A methionine at the very start of the target chain gave this site its character: in the starting model, it offered the binder both a backbone for hydrogen bonding and a nonpolar side chain for packing. Nearby lay a helical surface of mixed acidic and hydrophobic residues. The target was a phage gp6-like head-tail connector protein, and the binder was a nanobody. All structures and judgments of binding here came from computation, and none from measurement.

Target sequence: MYITLCEAKKHLLIDYSFNQDDEYILALIDVAEDAVAINLNVQLASITVGGELPPAVKAAILLLVGNLYANREPVAYTSVNKVPYTFDYLISLYKNYK

Starting nanobody: QVQLVESGGGLVQPGGSLRLSCAASGFDLDYPSMNWVRQPPGKGLEWVSGIRPFRGEKTYADSVEGRFTIIRDNDKKMVYLQMTSLKTEDTAVYYCARFFDMRTREAYAHEGQGTQVTVSS

This is the structural model for those sequences.
Amino acid sequence: MYITLCEAKKHLLIDYSFNQDDEYILALIDVAEDAVAINLNVQLASITVGGELPPAVKAAILLLVGNLYANREPVAYTSVNKVPYTFDYLISLYKNYK
Amino acid sequence: QVQLVESGGGLVQPGGSLRLSCAASGFDLDYPSMNWVRQPPGKGLEWVSGIRPFRGEKTYADSVEGRFTIIRDNDKKMVYLQMTSLKTEDTAVYYCARFFDMRTREAYAHEGQGTQVTVSS
């Protein structure tokens, strides 16, 4: 995973000391990263710069995690298909950067 | 309840081969990434290999590329690590894990006791 649990909890506005959803959030990160990699048709490892994902890719992953978490979606690939228009826009920005 | 049980470790000579097994239960093996991590004597956790859920993309640490192969069998709920051309530096306790942070190099959860691999002449 390239998105840390800490980054995801910041995005979700969850206090660092509240750890009851940690395993669920980790599962959402894992699914979200894989879904984004599939949409880009790349390996995430191949697009890192200095160990970091491109900002648009990180934003897309975090948007997806936030949407899935807010809706209490099950951890499954089919849940990813319910992502809002903003996700598709972020993916398109990265693809246009080549 | 999620459980990961590692097995298949042992003592082997340099250049030898082993296959590690990870029995998974309490979750759908189709959905999470699966990883092998190892802990050499007196050192921290080191990521070895991973496999993605959807396309089954396999990734390897540079130190094991070309020698190790990760295999997932969803029907048997098993993940394997086929190790060949073993070196003394491969000596470690091996764990399977669902989550590994590539930036901090931490395993968030390794639910098993691991399996000891010892490469010694």

Residues were numbered sequentially along each chain, not by an antibody scheme. Each candidate was made from, and compared with, the current lead, initially the starting nanobody.

The first candidate combined Y31F and F99I. Binder Y31 had rested on target A76, and F99 on target M1, L26 and A27. Predicted binding was reduced. The complex could not be modelled reliably; a smaller, branched isoleucine may have covered the hydrophobic patch poorly, but the lost tyrosine hydroxyl could also have mattered.

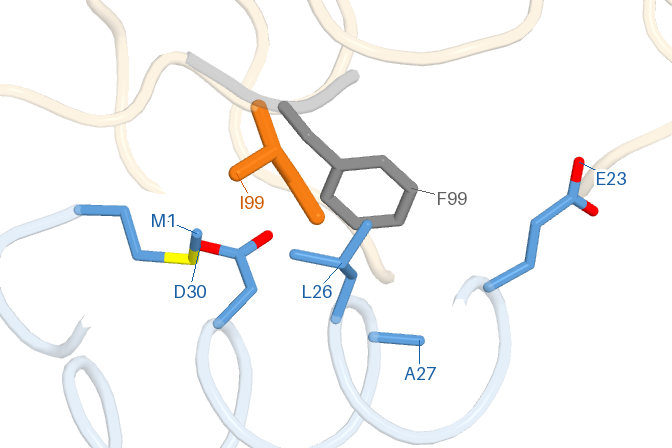
F99I beside target M1, L26 and A27, with the old side chain gray, the new one orange and target residues blue. Only one of the repeated predictions is pictured each time, with dashes for its possible hydrogen bonds; the text goes by what most predictions agree on, which may be fewer bonds.

F100L and D101L altered neighbouring loop residues. The backbone of binder F100 had hydrogen-bonded to that of target M1, while D101 had grazed target M1 and T4. This candidate ranked lower, and its placement was uncertain. Leucine retains the backbone groups needed for that bond, so a change in loop shape was one possible cause.

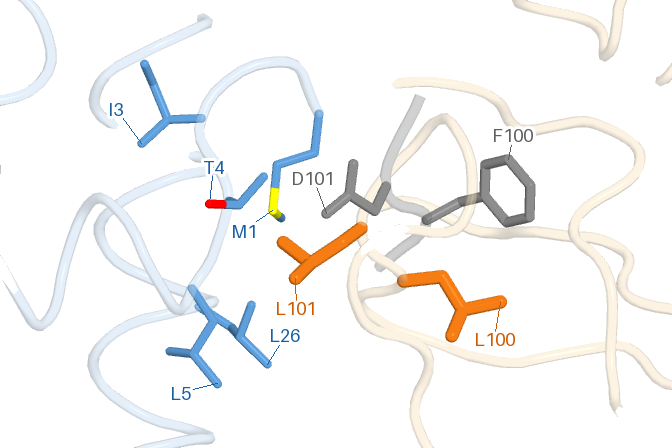
F100L and D101L near target M1, I3, T4, L5 and L26.

D101K was then paired with R103I. In contrast to the lightly engaged D101, binder R103 had packed against target Y2, T4 and E52 and formed salt bridges with E7 and E52, although it lay near the positive K58. The pair was predicted to be deleterious. No dependable pose emerged, but isoleucine could not have supplied either salt bridge.

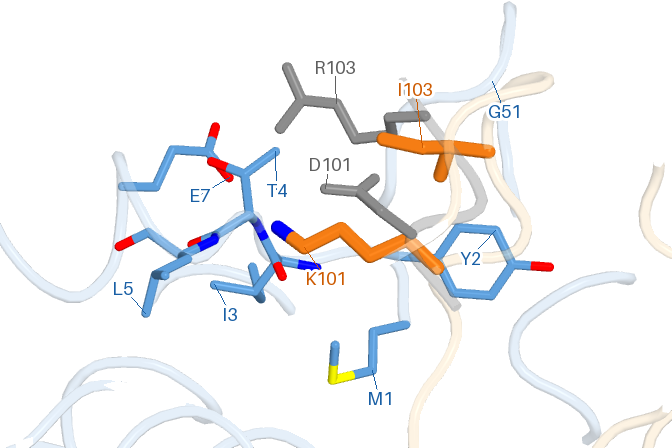
D101K and R103I, overlaid on the earlier pose, near target M1, Y2, T4 and E7.

R52Q and F54E changed another loop. Binder R52 had formed salt bridges with target D30 and D34 and a hydrogen bond to the D30 backbone, while F54 had leaned on target Y77. The result was expected to be a weaker binder. Its contacts were unresolved, though removing a positive charge and adding a negative one plausibly suited this acidic helix poorly.

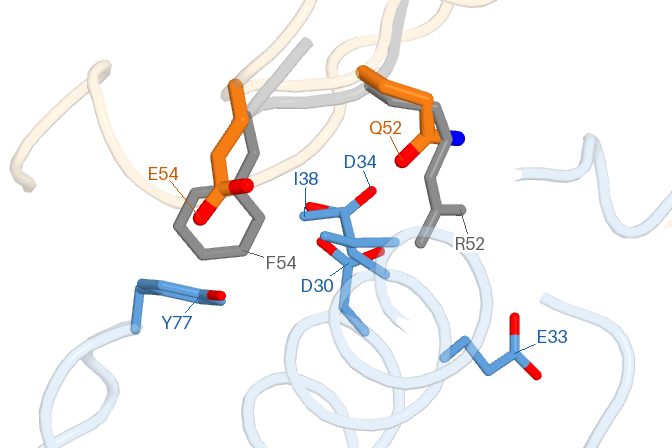
R52Q and F54E, overlaid on the earlier pose, with target D30, E33, D34 and Y77.

Next came E57H with Y108V. Binder E57 had hydrogen-bonded to target Q43; Y108 had covered target M1, L5 and L26 and bonded to the L5 backbone. The mutations reduced predicted binding and left no trustworthy arrangement of the chains. Valine may have been too short to replace the ring, although the histidine's share was unknown.

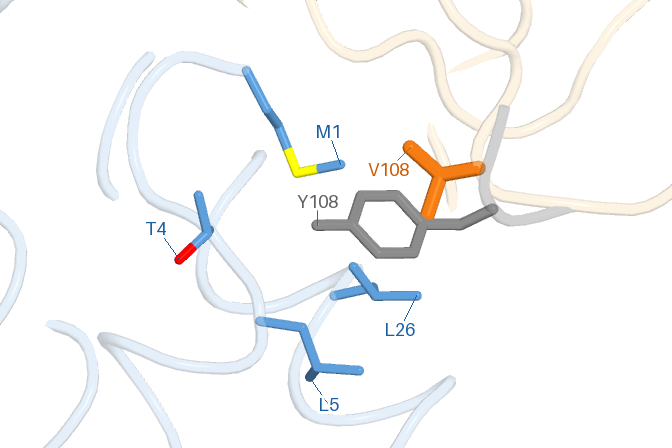
Y108V beside target M1, T4, L5 and L26.

R55V and F99L replaced two packing residues, binder R55 on target I38 and F99 on target M1, L26 and A27. The candidate ranked below the current lead. Both replacements were hydrophobic, which apparently was not enough, but the model was too uncertain to locate the fault.

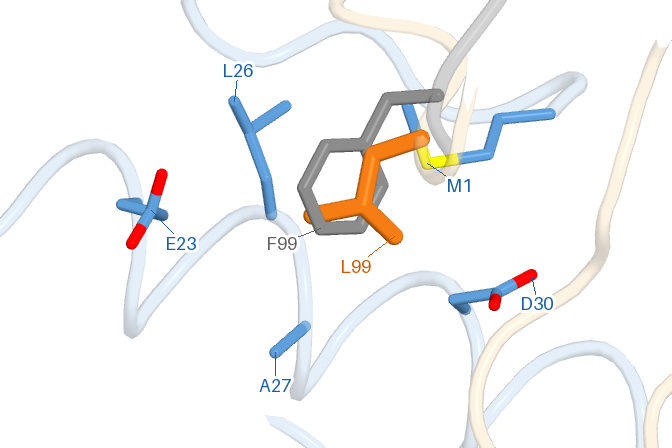
F99L, overlaid on the earlier pose, near target M1, L26 and A27.

S33M accompanied R55G. Binder S33 had hydrogen-bonded to target D30 through both backbone and side chain, and R55 had lain against target I38. This combination was predicted to be deleterious, with no well-defined complex. Methionine's bulk and missing hydroxyl could have disturbed the D30 contact, or glycine could have loosened its loop.

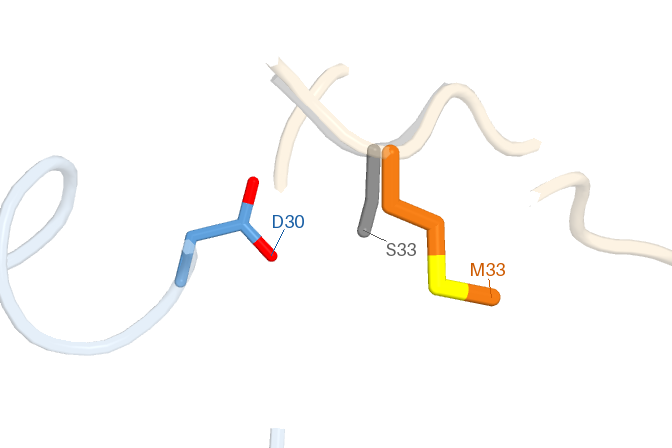
S33M, overlaid on the earlier pose, next to target D30.

D101F and Y108F placed phenylalanine at two binder positions, the first previously brushing target M1 and T4, the second engaging target M1, L5 and L26. Predicted binding fell. The geometry remained unsettled, leaving both the lost hydroxyl at 108 and the added bulk at 101 as possible explanations. The starting nanobody was still the current lead.

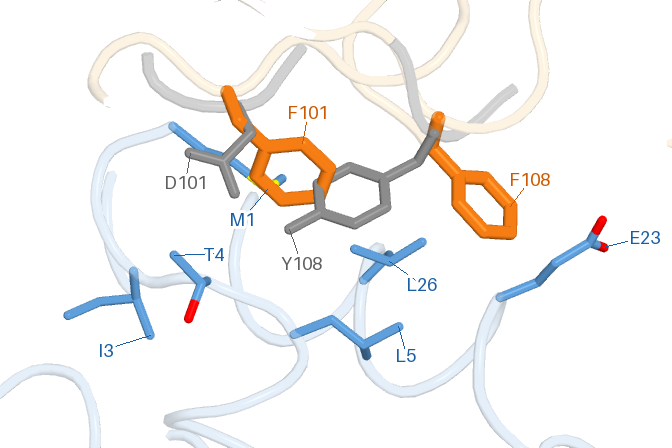
D101F and Y108F among target M1, I3, T4, L5 and L26.

P32H and D101N changed two binder residues with only faint contacts, P32 with target D30 and D101 with target M1 and T4. Predicted binding was greatly improved, and both mutations were carried forward. H32 only skimmed target A27, whereas N101 hydrogen-bonded to the backbone of target M1 and I3. Binder R103 gained a bond to the target Y2 backbone, and binder H110 one to target E23, while packing of M102 on target M1 and R103 on target T4 was lost. Asparagine can donate hydrogen bonds where aspartate cannot, which probably suited the exposed backbone, though this candidate alone could not apportion the credit.

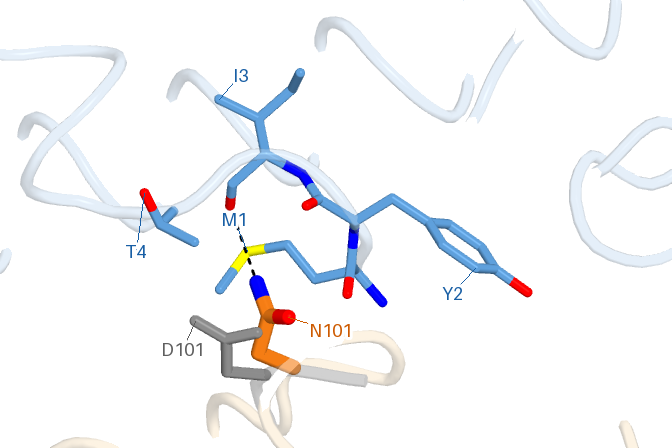
D101N alongside target M1, Y2, I3 and T4.

On this background, F99L and Y108A removed two binder rings that had shared target M1 and L26, with F99 also reaching A27. The candidate ranked far lower and could not be placed with confidence. Stripping so much nonpolar surface from one patch was a likely cause.

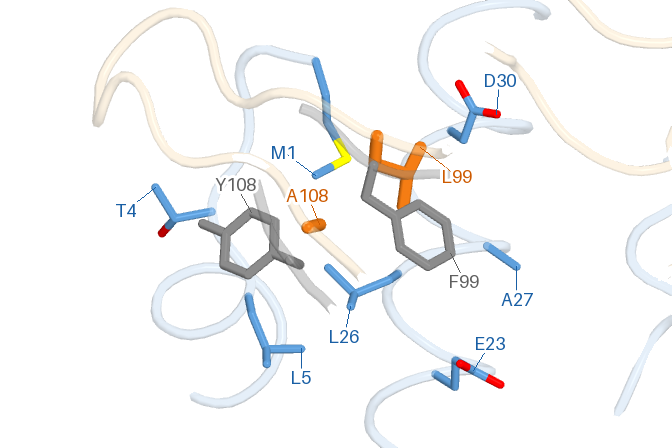
F99L and Y108A near target M1, L5, L26 and A27.

R55S was combined with A109G. In the current lead, binder R55 made only glancing contact with target I38, as did A109 with target E23. The pair was predicted to be beneficial, and this candidate became the current lead. S55 packed on target I38 and hydrogen-bonded to D34 through backbone and side chain, while G109 had no lasting contact. Binder F54 gained packing on target V31 and a backbone bond to D34, and R52 switched a salt bridge from target D34 to E33. The contacts of Y108 with target M1 and H110 with target E23 lapsed. A small hydroxyl side chain may have let the loop settle around D34, although glycine's contribution was not isolated.

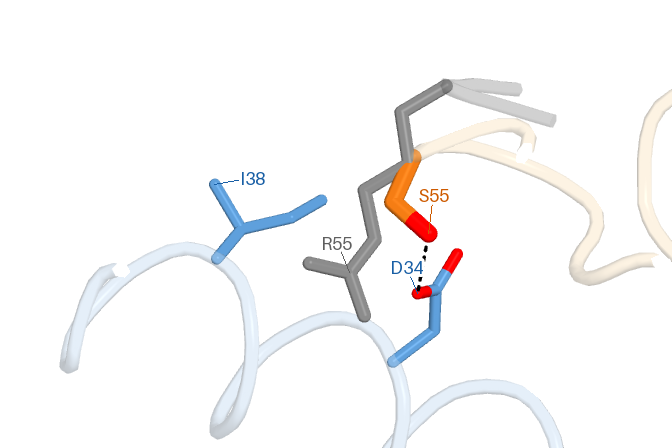
R55S with target D34 and I38, the old binder overlaid on the new pose.

Y31K and S55I followed. Binder Y31 had just reached target V31, while S55 had held target D34 and I38. A weaker binder was predicted. Neither new residue kept steady contact with the target; F54 lost its V31 packing and D34 bond, and R52 returned from E33 to D34. This reversal suggested a need for serine's small size and hydroxyl, a combination that valine and glycine also lacked, but Y31K may have contributed.

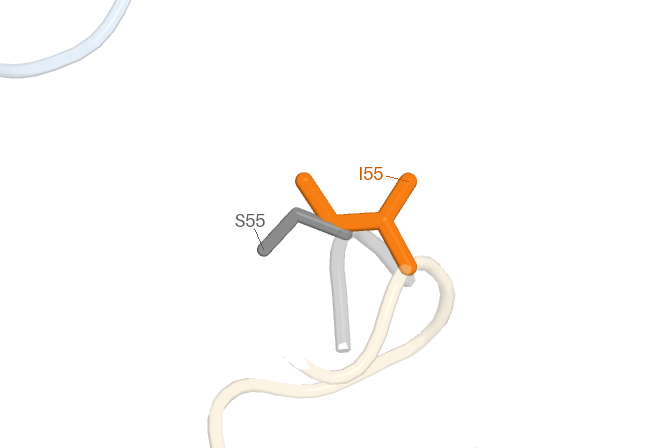
S55I, with the old binder overlaid on the new pose and no target residue close enough to draw.

The single mutation N101D restored the original aspartate where binder N101 had been bonding to the backbone of target I3. Predicted binding was sharply reduced. D101 and R103 now packed on target T4, but the I3 bond disappeared, as did the bond from R103 to the target Y2 backbone. Because asparagine and aspartate are nearly the same size, the likely difference was the neutral amide's ability to donate a hydrogen bond. N101 was retained.

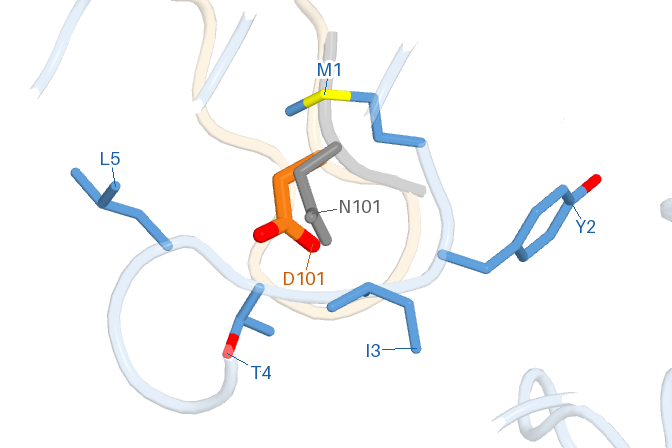
N101D against target M1, Y2, I3, T4 and L5.

S33Y and Y108T enlarged one binder residue and shrank another. S33 had bonded to target D30, and Y108 had rested on target L26. The candidate fell far down the ranking, without a credible bound structure. Crowding near D30, poorer coverage of L26, or both could have been responsible.

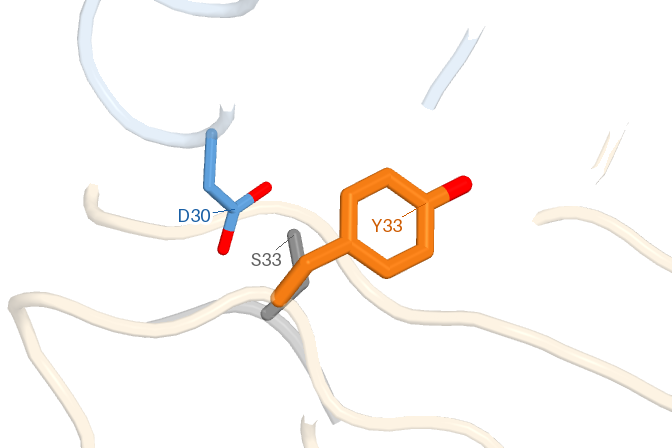
S33Y, overlaid on the earlier pose, beside target D30.

L29F changed a binder residue that had no consistent contact with the target. It ranked higher and was adopted into the current lead. F29 made no steady contact either, but R52 gained a salt bridge with target D30 and R103 regained packing on target T4, while R98 lost packing on target E23. Direct contacts did not explain the improvement; the ring may have helped to position nearby loops.

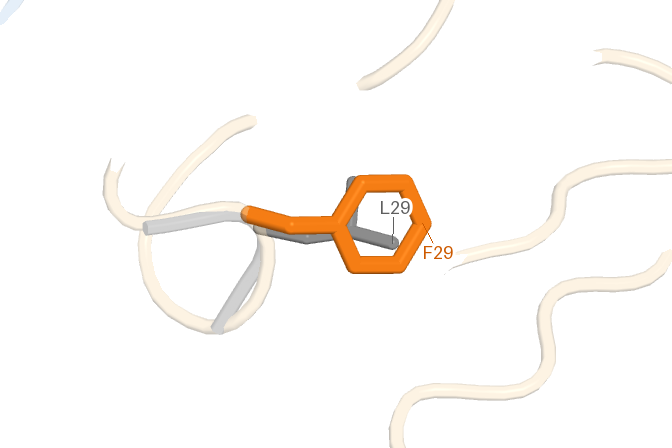
L29F, with no target residue near enough to be drawn.

M102Y replaced a binder methionine that had packed on target Y2 and paired its backbone with that of target M1. The mutation was predicted to be roughly neutral and was not kept. Y102 preserved both contacts and added packing on M1, suggesting that the backbone bond mattered more than the choice between these two large side chains.

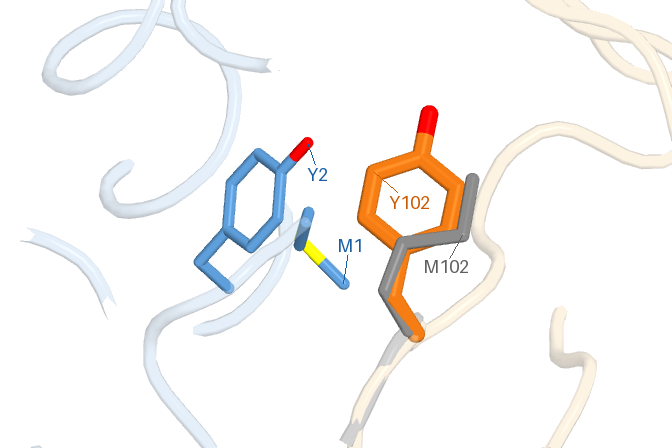
M102Y beside target M1 and Y2.

The best design overall carried L29F, P32H, R55S, D101N and A109G. It ranked far above the starting nanobody, and its interface was predicted with confidence.

Final nanobody: QVQLVESGGGLVQPGGSLRLSCAASGFDFDYHSMNWVRQPPGKGLEWVSGIRPFSGEKTYADSVEGRFTIIRDNDKKMVYLQMTSLKTEDTAVYYCARFFNMRTREAYGHEGQGTQVTVSS

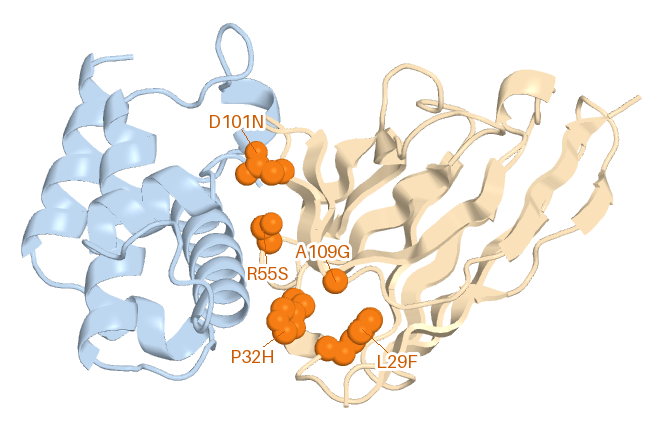
The whole final complex, with the target pale blue, the binder pale orange and side chains that differ from the start as orange spheres.

The predictions favored a binder that satisfied the backbone of the target's N-terminus. Binder positions 100 and 102 paired with target M1, and a neutral amide at 101, the clearest single preference, bonded to target I3. Position 102 accepted methionine or tyrosine. Along the acidic helix, the preferred design used serines at 33 and 55 for target D30 and D34. Its arginines at 52, 98 and 103 met target D30 and E33, E23, and E7 and E52, respectively. Aromatic rings at 99 and 108 covered the patch around target L26, F54 lay against target V31 and Y77, and phenylalanine at 29 appeared to help indirectly.

The predictions most clearly disfavored aspartate at binder position 101. With less certainty, because those mutations came in pairs, they also argued against bulky replacements for the two serines, smaller aliphatic residues in place of the rings at 99 and 108, and removing positive charge or adding negative charge opposite the target's carboxylates.